Substitutions in a nanobody against an HTH cro/C1-type domain-containing protein

Target, an HTH cro/C1-type domain-containing protein: MTLSIDARALVIESIQDGLAQGTLEIGEAVRRLRVEVTGLHQSQFAKMCKISVRTLVHIEHGEGNQTLKSLNSVFRPFGLKMGVVRIRRDFS

Starting nanobody (VHH), numbered sequentially along the chain: EVQLVESGGGLVQPGRSLTLSCAASGFTVMFYPMGWYRQAPGKQRELVAAIFFTGKEYADSVKGRFTISRDNAKNSIYLQMNSLRPEDTALYYCAAREILSKPYYWGQGTQVTVSS

Backbone model:
């Protein structure tokens, strides 16, 4: 294990910030949460989230049309859920 | 309502082993940073071991002797304490915390006494 318990918690915060700012794609966020925070393989993580491995693979790769339910299932273990943020307008 | 109930403490001779258990209710142990803390008389409470998903951490004074583990089906964490020493004598607490900060939730504690 290369990351401490506290470092794993900080990764969750960093990923949340990236998602809120639109600089991080959802599939990449889910993969990073799985690898960096949980350390679980896809089969283990899918079982924990109560989704199929196929669904998880599609989510991580940004493929197919995923439901809000399945997306919330992969974020719930981290205290997160899908939501909306204000669109920024930059008038220079 | 969050509850943490420790068990498994007792009086043992130096060099022996004990297993502490902490049964949790009101939350899923897999999803929260959890740990064992201990407090000897007149000392501050200190971290002994922590677990979060697959990550585990130990205080330097217990590395190689103590092992933290989790049983998700029983919603419990454990502390296997081997090669116990008199300086391990303390009240041992199970604790959980929110992912990004506070609050902490504490059990009532279980006494471990290591003496000849």
């Amino acid at each position: 294990m290369t990351l401490s318990i506290d470092a794993r918690a900080l990764v969750i915060e960093s990923i949340q910030d990236g998602l809120a700012q639109g600089t991080l794609e959802i599939g990449e966020a889910v993969r990073r949460l799985r690898v960096e925070v949980t350390g679980l393989h896809q089969s283990q993580f899918a079982k924990m989230c109560k989704i199929s491995v196929r669904t998880l693979v599609h989510i991580e790769h940004g493929e197919g049309n995923q439901t809000l339910k399945s997306l919330n299932s992969v974020f719930r273990p981290f205290g997160l859920k899908m939501g909306v943020v204000r669109i920024r307008r930059d008038f220079s | 309502e969050v509850q943490l109930v420790e068990s498994g403490g007792g009086l043992v001779q130096p060099g022996r082993s004990l297993t502490l258990s902490c049964a949790a209710s009101g939350f899923t142990v897999m999803f929260y940073p959890m740990g064992w803390y201990r407090q000897a008389p007149g000392k501050q409470r200190e971290l002994v071991a922590a677990i979060f998903f697959t990550g585990k951490e130990y205080a330097d004074s217990v590395k190689g002797r103590f092992t933290i583990s989790r049983d998700n089906a029983k919603n419990s964490i454990y502390l296997q304490m081997n090669s116990l020493r008199p300086e391990d004598t303390a009240l041992y607490y199970c604790a959980a915390r929110e992912i990004l900060s506070k609050p902490y939730y504490w059990g009532q504690g279980t006494q471990v006494t290591v003496s000849s």

All structures and effects on binding described here are computational predictions, and none is measured.

Round 1. With F52L in CDR2, affinity for the target is predicted to decrease. Binder F52 lies against target I5, R8, I12 and V37, whereas the variant cannot be placed reliably. Leucine is also hydrophobic, but probably covers this patch less well than the ring. The starting design remains the parent sequence.

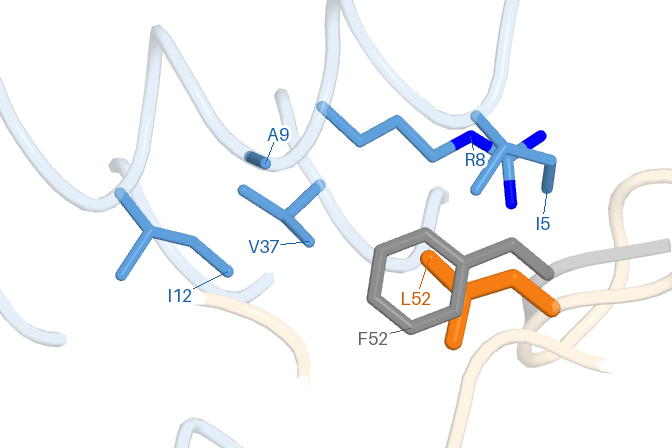
F52L beside target I5, R8, A9, I12 and V37, with the old side chain gray, the new one orange and target residues blue. These views use one predicted model apiece and draw its polar contacts as dashes; some don't hold up in repeat predictions, and the text doesn't count them.

Round 2. F53S in CDR2 makes predicted binding much weaker. Binder F53 meets target V37, T38, M48 and F78, a largely nonpolar surface that a small, polar serine is unlikely to cover. The variant has no dependable binding geometry and is discarded.

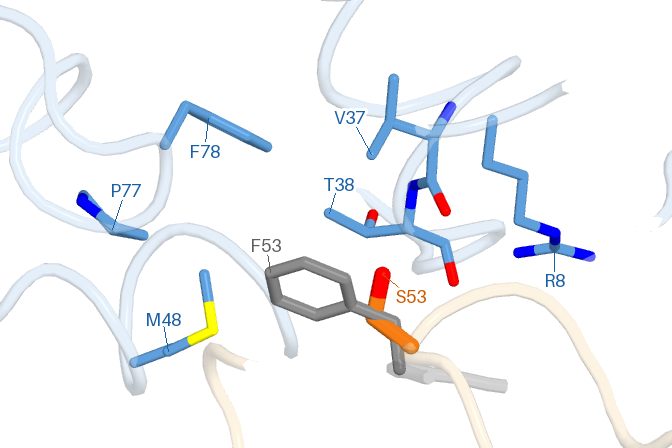
F53S, superimposed on the parent's pose, with target R8, V37, T38, M48, P77 and F78.

Round 3. P33V in CDR1 registers a large rise in computed affinity. Proline only grazes target I5, while valine packs against it, suggesting a better hydrophobic fit. Binder L100 also gains target I12, although binder F52 loses target R8 and I12, and binder F53 loses target V37. The variant becomes the parent sequence.

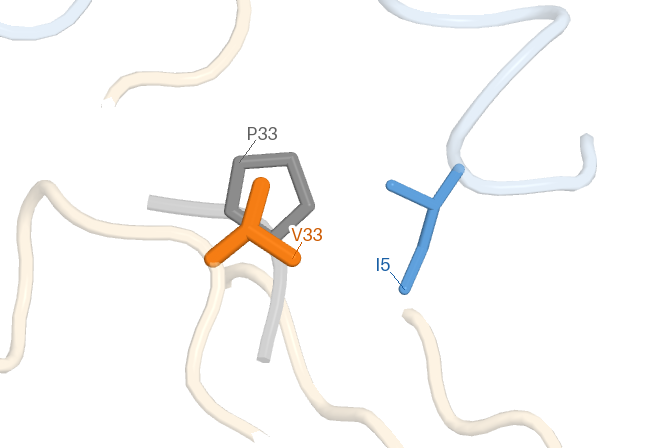
P33V with target I5.

Round 4. The binder bearing E57M in CDR2 is predicted to underperform the parent sequence. Glutamate contacts target S4 and I5 and hydrogen-bonds to the latter's backbone. Methionine keeps only the packing against target I5, plausibly because it cannot replace the carboxylate as an acceptor. Binder T54 also loses a hydrogen bond to the target T38 backbone, and binder L100 loses target I12. E57 is retained.

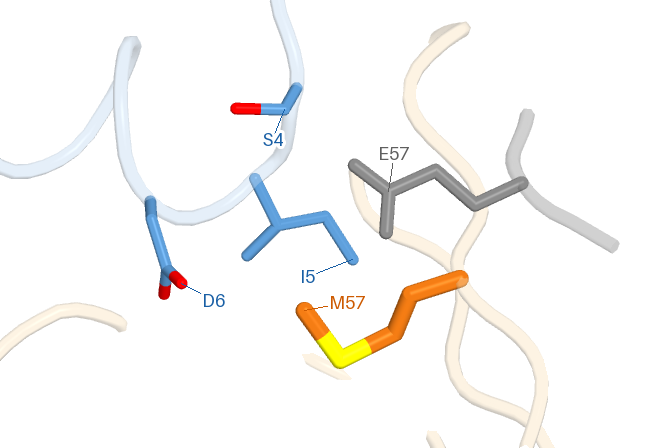
E57M with target S4, I5 and D6.

Round 5. Computed against the parent sequence, R97F in CDR3 is strongly negative for binding. Arginine forms a salt bridge with target D6, which an uncharged ring cannot do. That loss may contribute, but the variant's placement is too uncertain to tell. R97 stays.

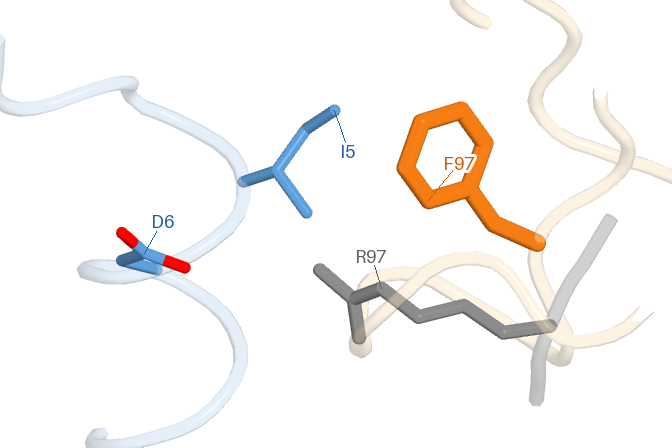
R97F with target I5 and D6.

Round 6. With G55A in CDR2, affinity is expected to increase. Glycine scarcely reaches target I5 and R8, whereas alanine's methyl group rests against that arginine. The added packing appears to outweigh a lost hydrogen bond between binder T54 and target R8. G55A is carried forward.

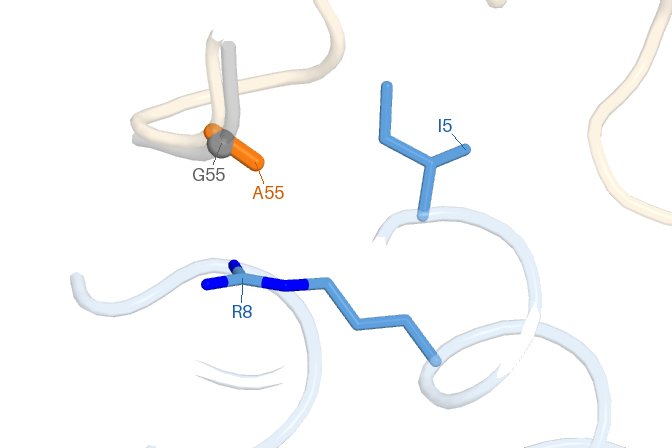
G55A with target I5 and R8.

Round 7. R97I makes modelled binding much weaker. Isoleucine cannot keep the salt bridge to target D6, and no reliable complex emerges. As in round 5, a nonpolar side chain seems poorly suited to a site beside an aspartate. The parent sequence is unchanged.

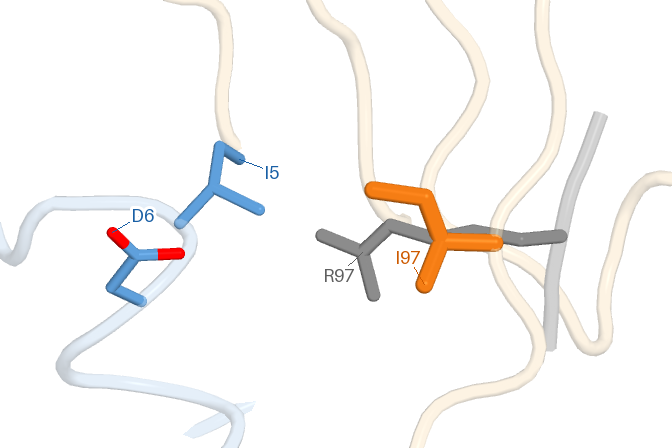
R97I with target I5 and D6.

Round 8. F31T+A50L registers a rise in predicted affinity. In CDR1, binder F31 contacts target M48, R76 and P77, of which threonine keeps only P77. In CDR2, leucine packs against target I5, which alanine hardly reaches. Binder M30 gains target L40 and binder F52 regains target R8, while binder R97 loses its salt bridge. Fuller burial of target I5 may explain the gain, but neither substitution is tested alone. Both enter the parent sequence.

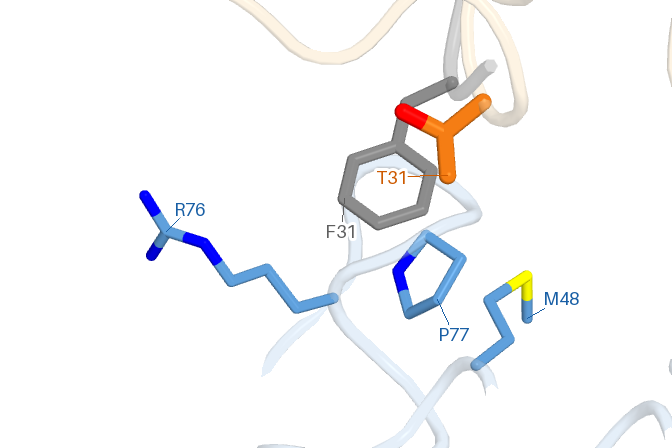
F31T with target M48, R76 and P77.

Round 9. The binder bearing L50G+I51Y in CDR2 is predicted to underperform the parent sequence. Glycine gives up leucine's packing against target I5, while binder position 51 stays marginal with either side chain. This fits a role for L50, although the tyrosine may carry its own cost. Neither is kept.

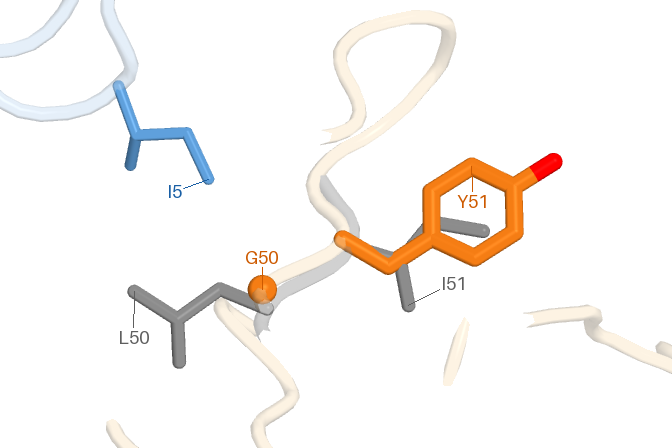
L50G+I51Y with target I5.

Round 10. Computed against the parent sequence, F53Y+E57L is strongly negative for binding. Tyrosine adds a hydroxyl to a ring that meets target T38, L40 and M48, and leucine cannot reproduce glutamate's hydrogen bond to the target I5 backbone. Either could be costly. The variant lacks a trustworthy pose and is dropped.

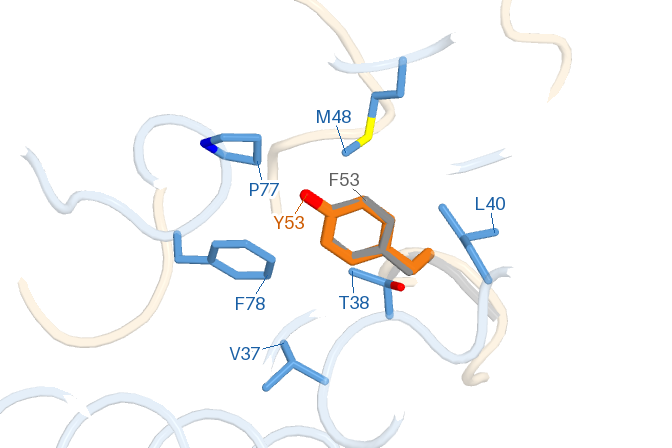
F53Y, superimposed on the parent's pose, with target V37, T38, L40, M48, P77 and F78.

Round 11. With R97Y, affinity is predicted to decrease. Arginine now only brushes target I5 and D6, and tyrosine brushes I5 alone. Binder M30 and F53 both lose target L40, while F53 gains target F78. With no salt bridge left to break, the direct contacts do not explain the decline. R97 is retained.

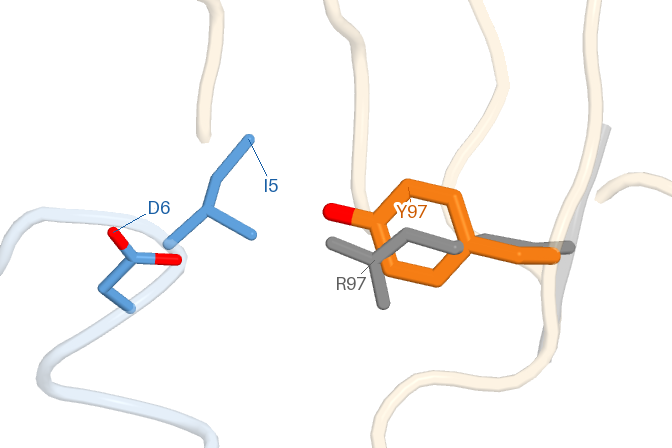
R97Y with target I5 and D6.

Round 12. F52K makes predicted binding much weaker. Phenylalanine covers target I5, R8 and V37; lysine keeps only I5 and adds a hydrogen bond to the target P77 backbone. Binder M30 and F53 also lose target L40. The new bond probably cannot offset reduced packing and a positive charge near target R8. F52 stays.

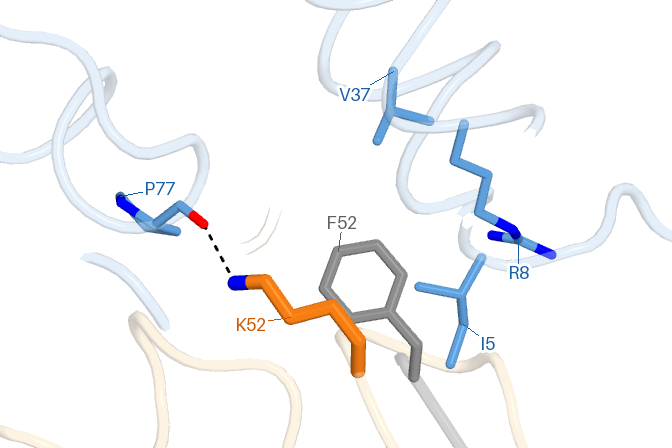
F52K with target I5, R8, V37 and P77.

Round 13. T31R+T54F registers a large fall in computed affinity. Binder R31 keeps the contact with target P77 but sits close to the like-charged target R76. In CDR2, phenylalanine retains target G39 and adds L40, but forfeits threonine's hydrogen bond to the target T38 backbone. Repulsion and the missing bond may both contribute, and the pair is discarded.

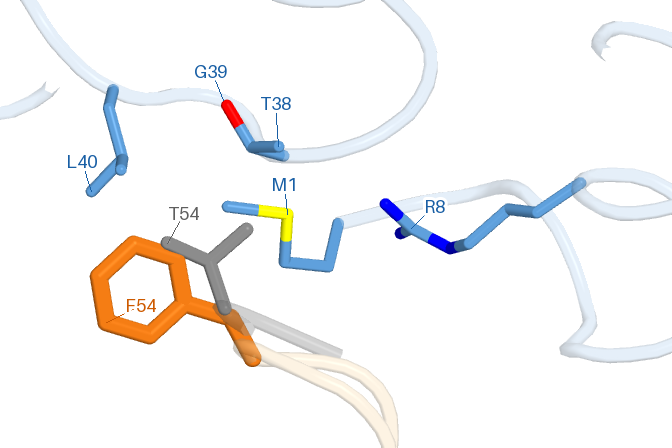
T54F with target M1, R8, T38, G39 and L40.

Round 14. The binder bearing T54R+A55Y is expected to underperform the parent sequence. Binder R54 still touches target G39 but lacks the bond to target T38. Compared with alanine, binder Y55 keeps target R8, exchanges I5 for T38 and G39, and hydrogen-bonds to the G39 backbone. Binder R97 recovers its salt bridge to target D6, while binder F52 loses target R8. The gains apparently do not repay the losses, and neither substitution is kept.

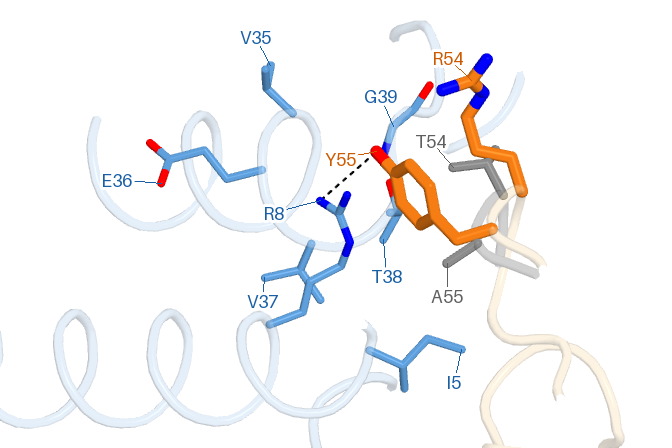
T54R+A55Y with target I5, R8, V35, E36, V37, T38 and G39.

Round 15. Computed against the parent sequence, E57V+L100K is strongly negative for binding. Valine lacks the carboxylate suited to the target I5 backbone, and lysine brings charge to a CDR3 position that rests on nonpolar target A9 and I12. Both are plausible penalties, though the variant cannot be positioned with confidence. The parent sequence stands.

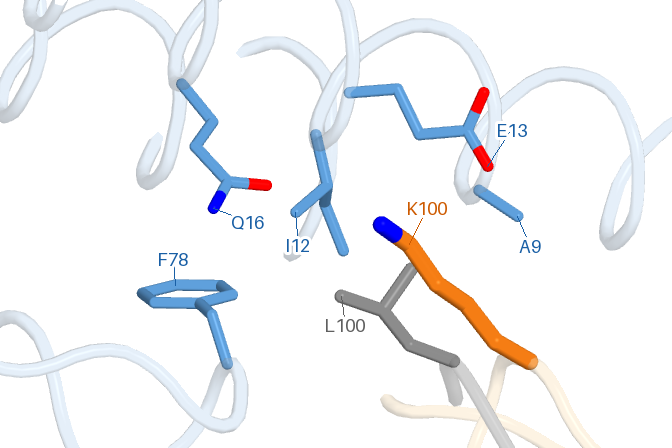
L100K with target A9, I12, E13, Q16 and F78.

Round 16. With F52L+K102R, affinity is predicted to decrease. Leucine keeps target I5 but loses R8 and V37, and CDR3 position 102 makes no consistent target contact with either residue. Binder F53 trades target L40 for V37 and F78. Given round 1, F52L is the likelier cause. The pair is dropped.

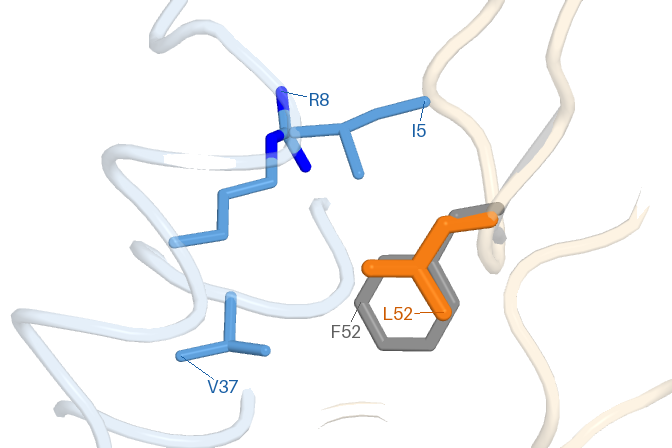
F52L with target I5, R8 and V37.

Round 17. E57S makes modelled binding much weaker. Glutamate's packing against target S4 and I5 and its backbone hydrogen bond give way to a glancing contact with I5. Binder T54 also switches its hydrogen bond from the target T38 backbone to target R8. Serine is polar but presumably too short, and E57 is retained.

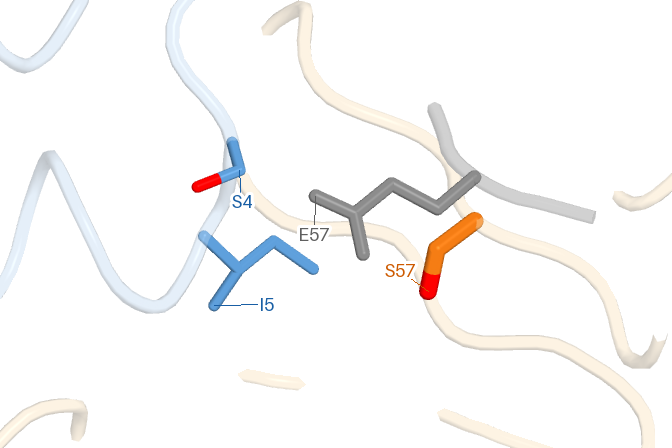
E57S with target S4 and I5.

Round 18. The binder bearing F52L+T54I is predicted to underperform the parent sequence. Leucine again loses target R8 and V37. Isoleucine preserves the contact with target G39 but has no hydroxyl to offer the target T38 backbone, and binder F53 shifts from target L40 to V37. Because F52L is unfavorable alone, the share due to T54I is unresolved. Neither is kept.

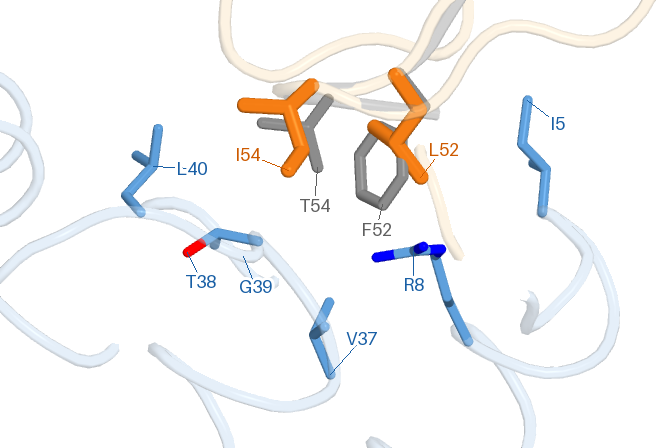
F52L+T54I with target I5, R8, V37, T38, G39 and L40.

The best design is the round 8 variant, which carries F31T+P33V+A50L+G55A. Its interface is modelled with confidence, and its predicted binding is far better than that of the starting design.

Final sequence: EVQLVESGGGLVQPGRSLTLSCAASGFTVMTYVMGWYRQAPGKQRELVALIFFTAKEYADSVKGRFTISRDNAKNSIYLQMNSLRPEDTALYYCAAREILSKPYYWGQGTQVTVSS

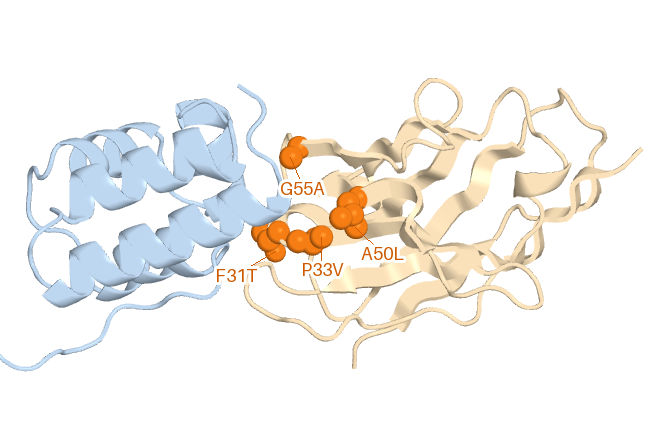
The final complex, with the target pale blue, the binder pale orange and side chains that differ from the start as orange spheres.

The predictions favor a mostly hydrophobic interface centered on CDR2. Binder V33, L50, F52 and A55 gather around target I5, with valine preferred to proline at 33 and alanine to glycine at 55. Phenylalanine is favored at binder position 52, where it also spans target R8 and V37, and at 53, against target T38, L40 and M48. Nonpolar binder side chains extend this surface: M30 meets target L40 and M48, while I99 and L100 cover target A9 and I12.

Among the binder's polar residues, the predictions favor glutamate at 57, which reaches the target I5 backbone, and arginine at 97, even without its salt bridge. Threonine at 54, bonded to the target T38 backbone, is supported only by paired substitutions. The predictions argue against smaller or charged residues at binder position 52, serine at 53, short or nonpolar residues at 57, and hydrophobic or aromatic residues at 97. Less certainly, they disfavor bulk at 54 and positive charge at 31 or 100.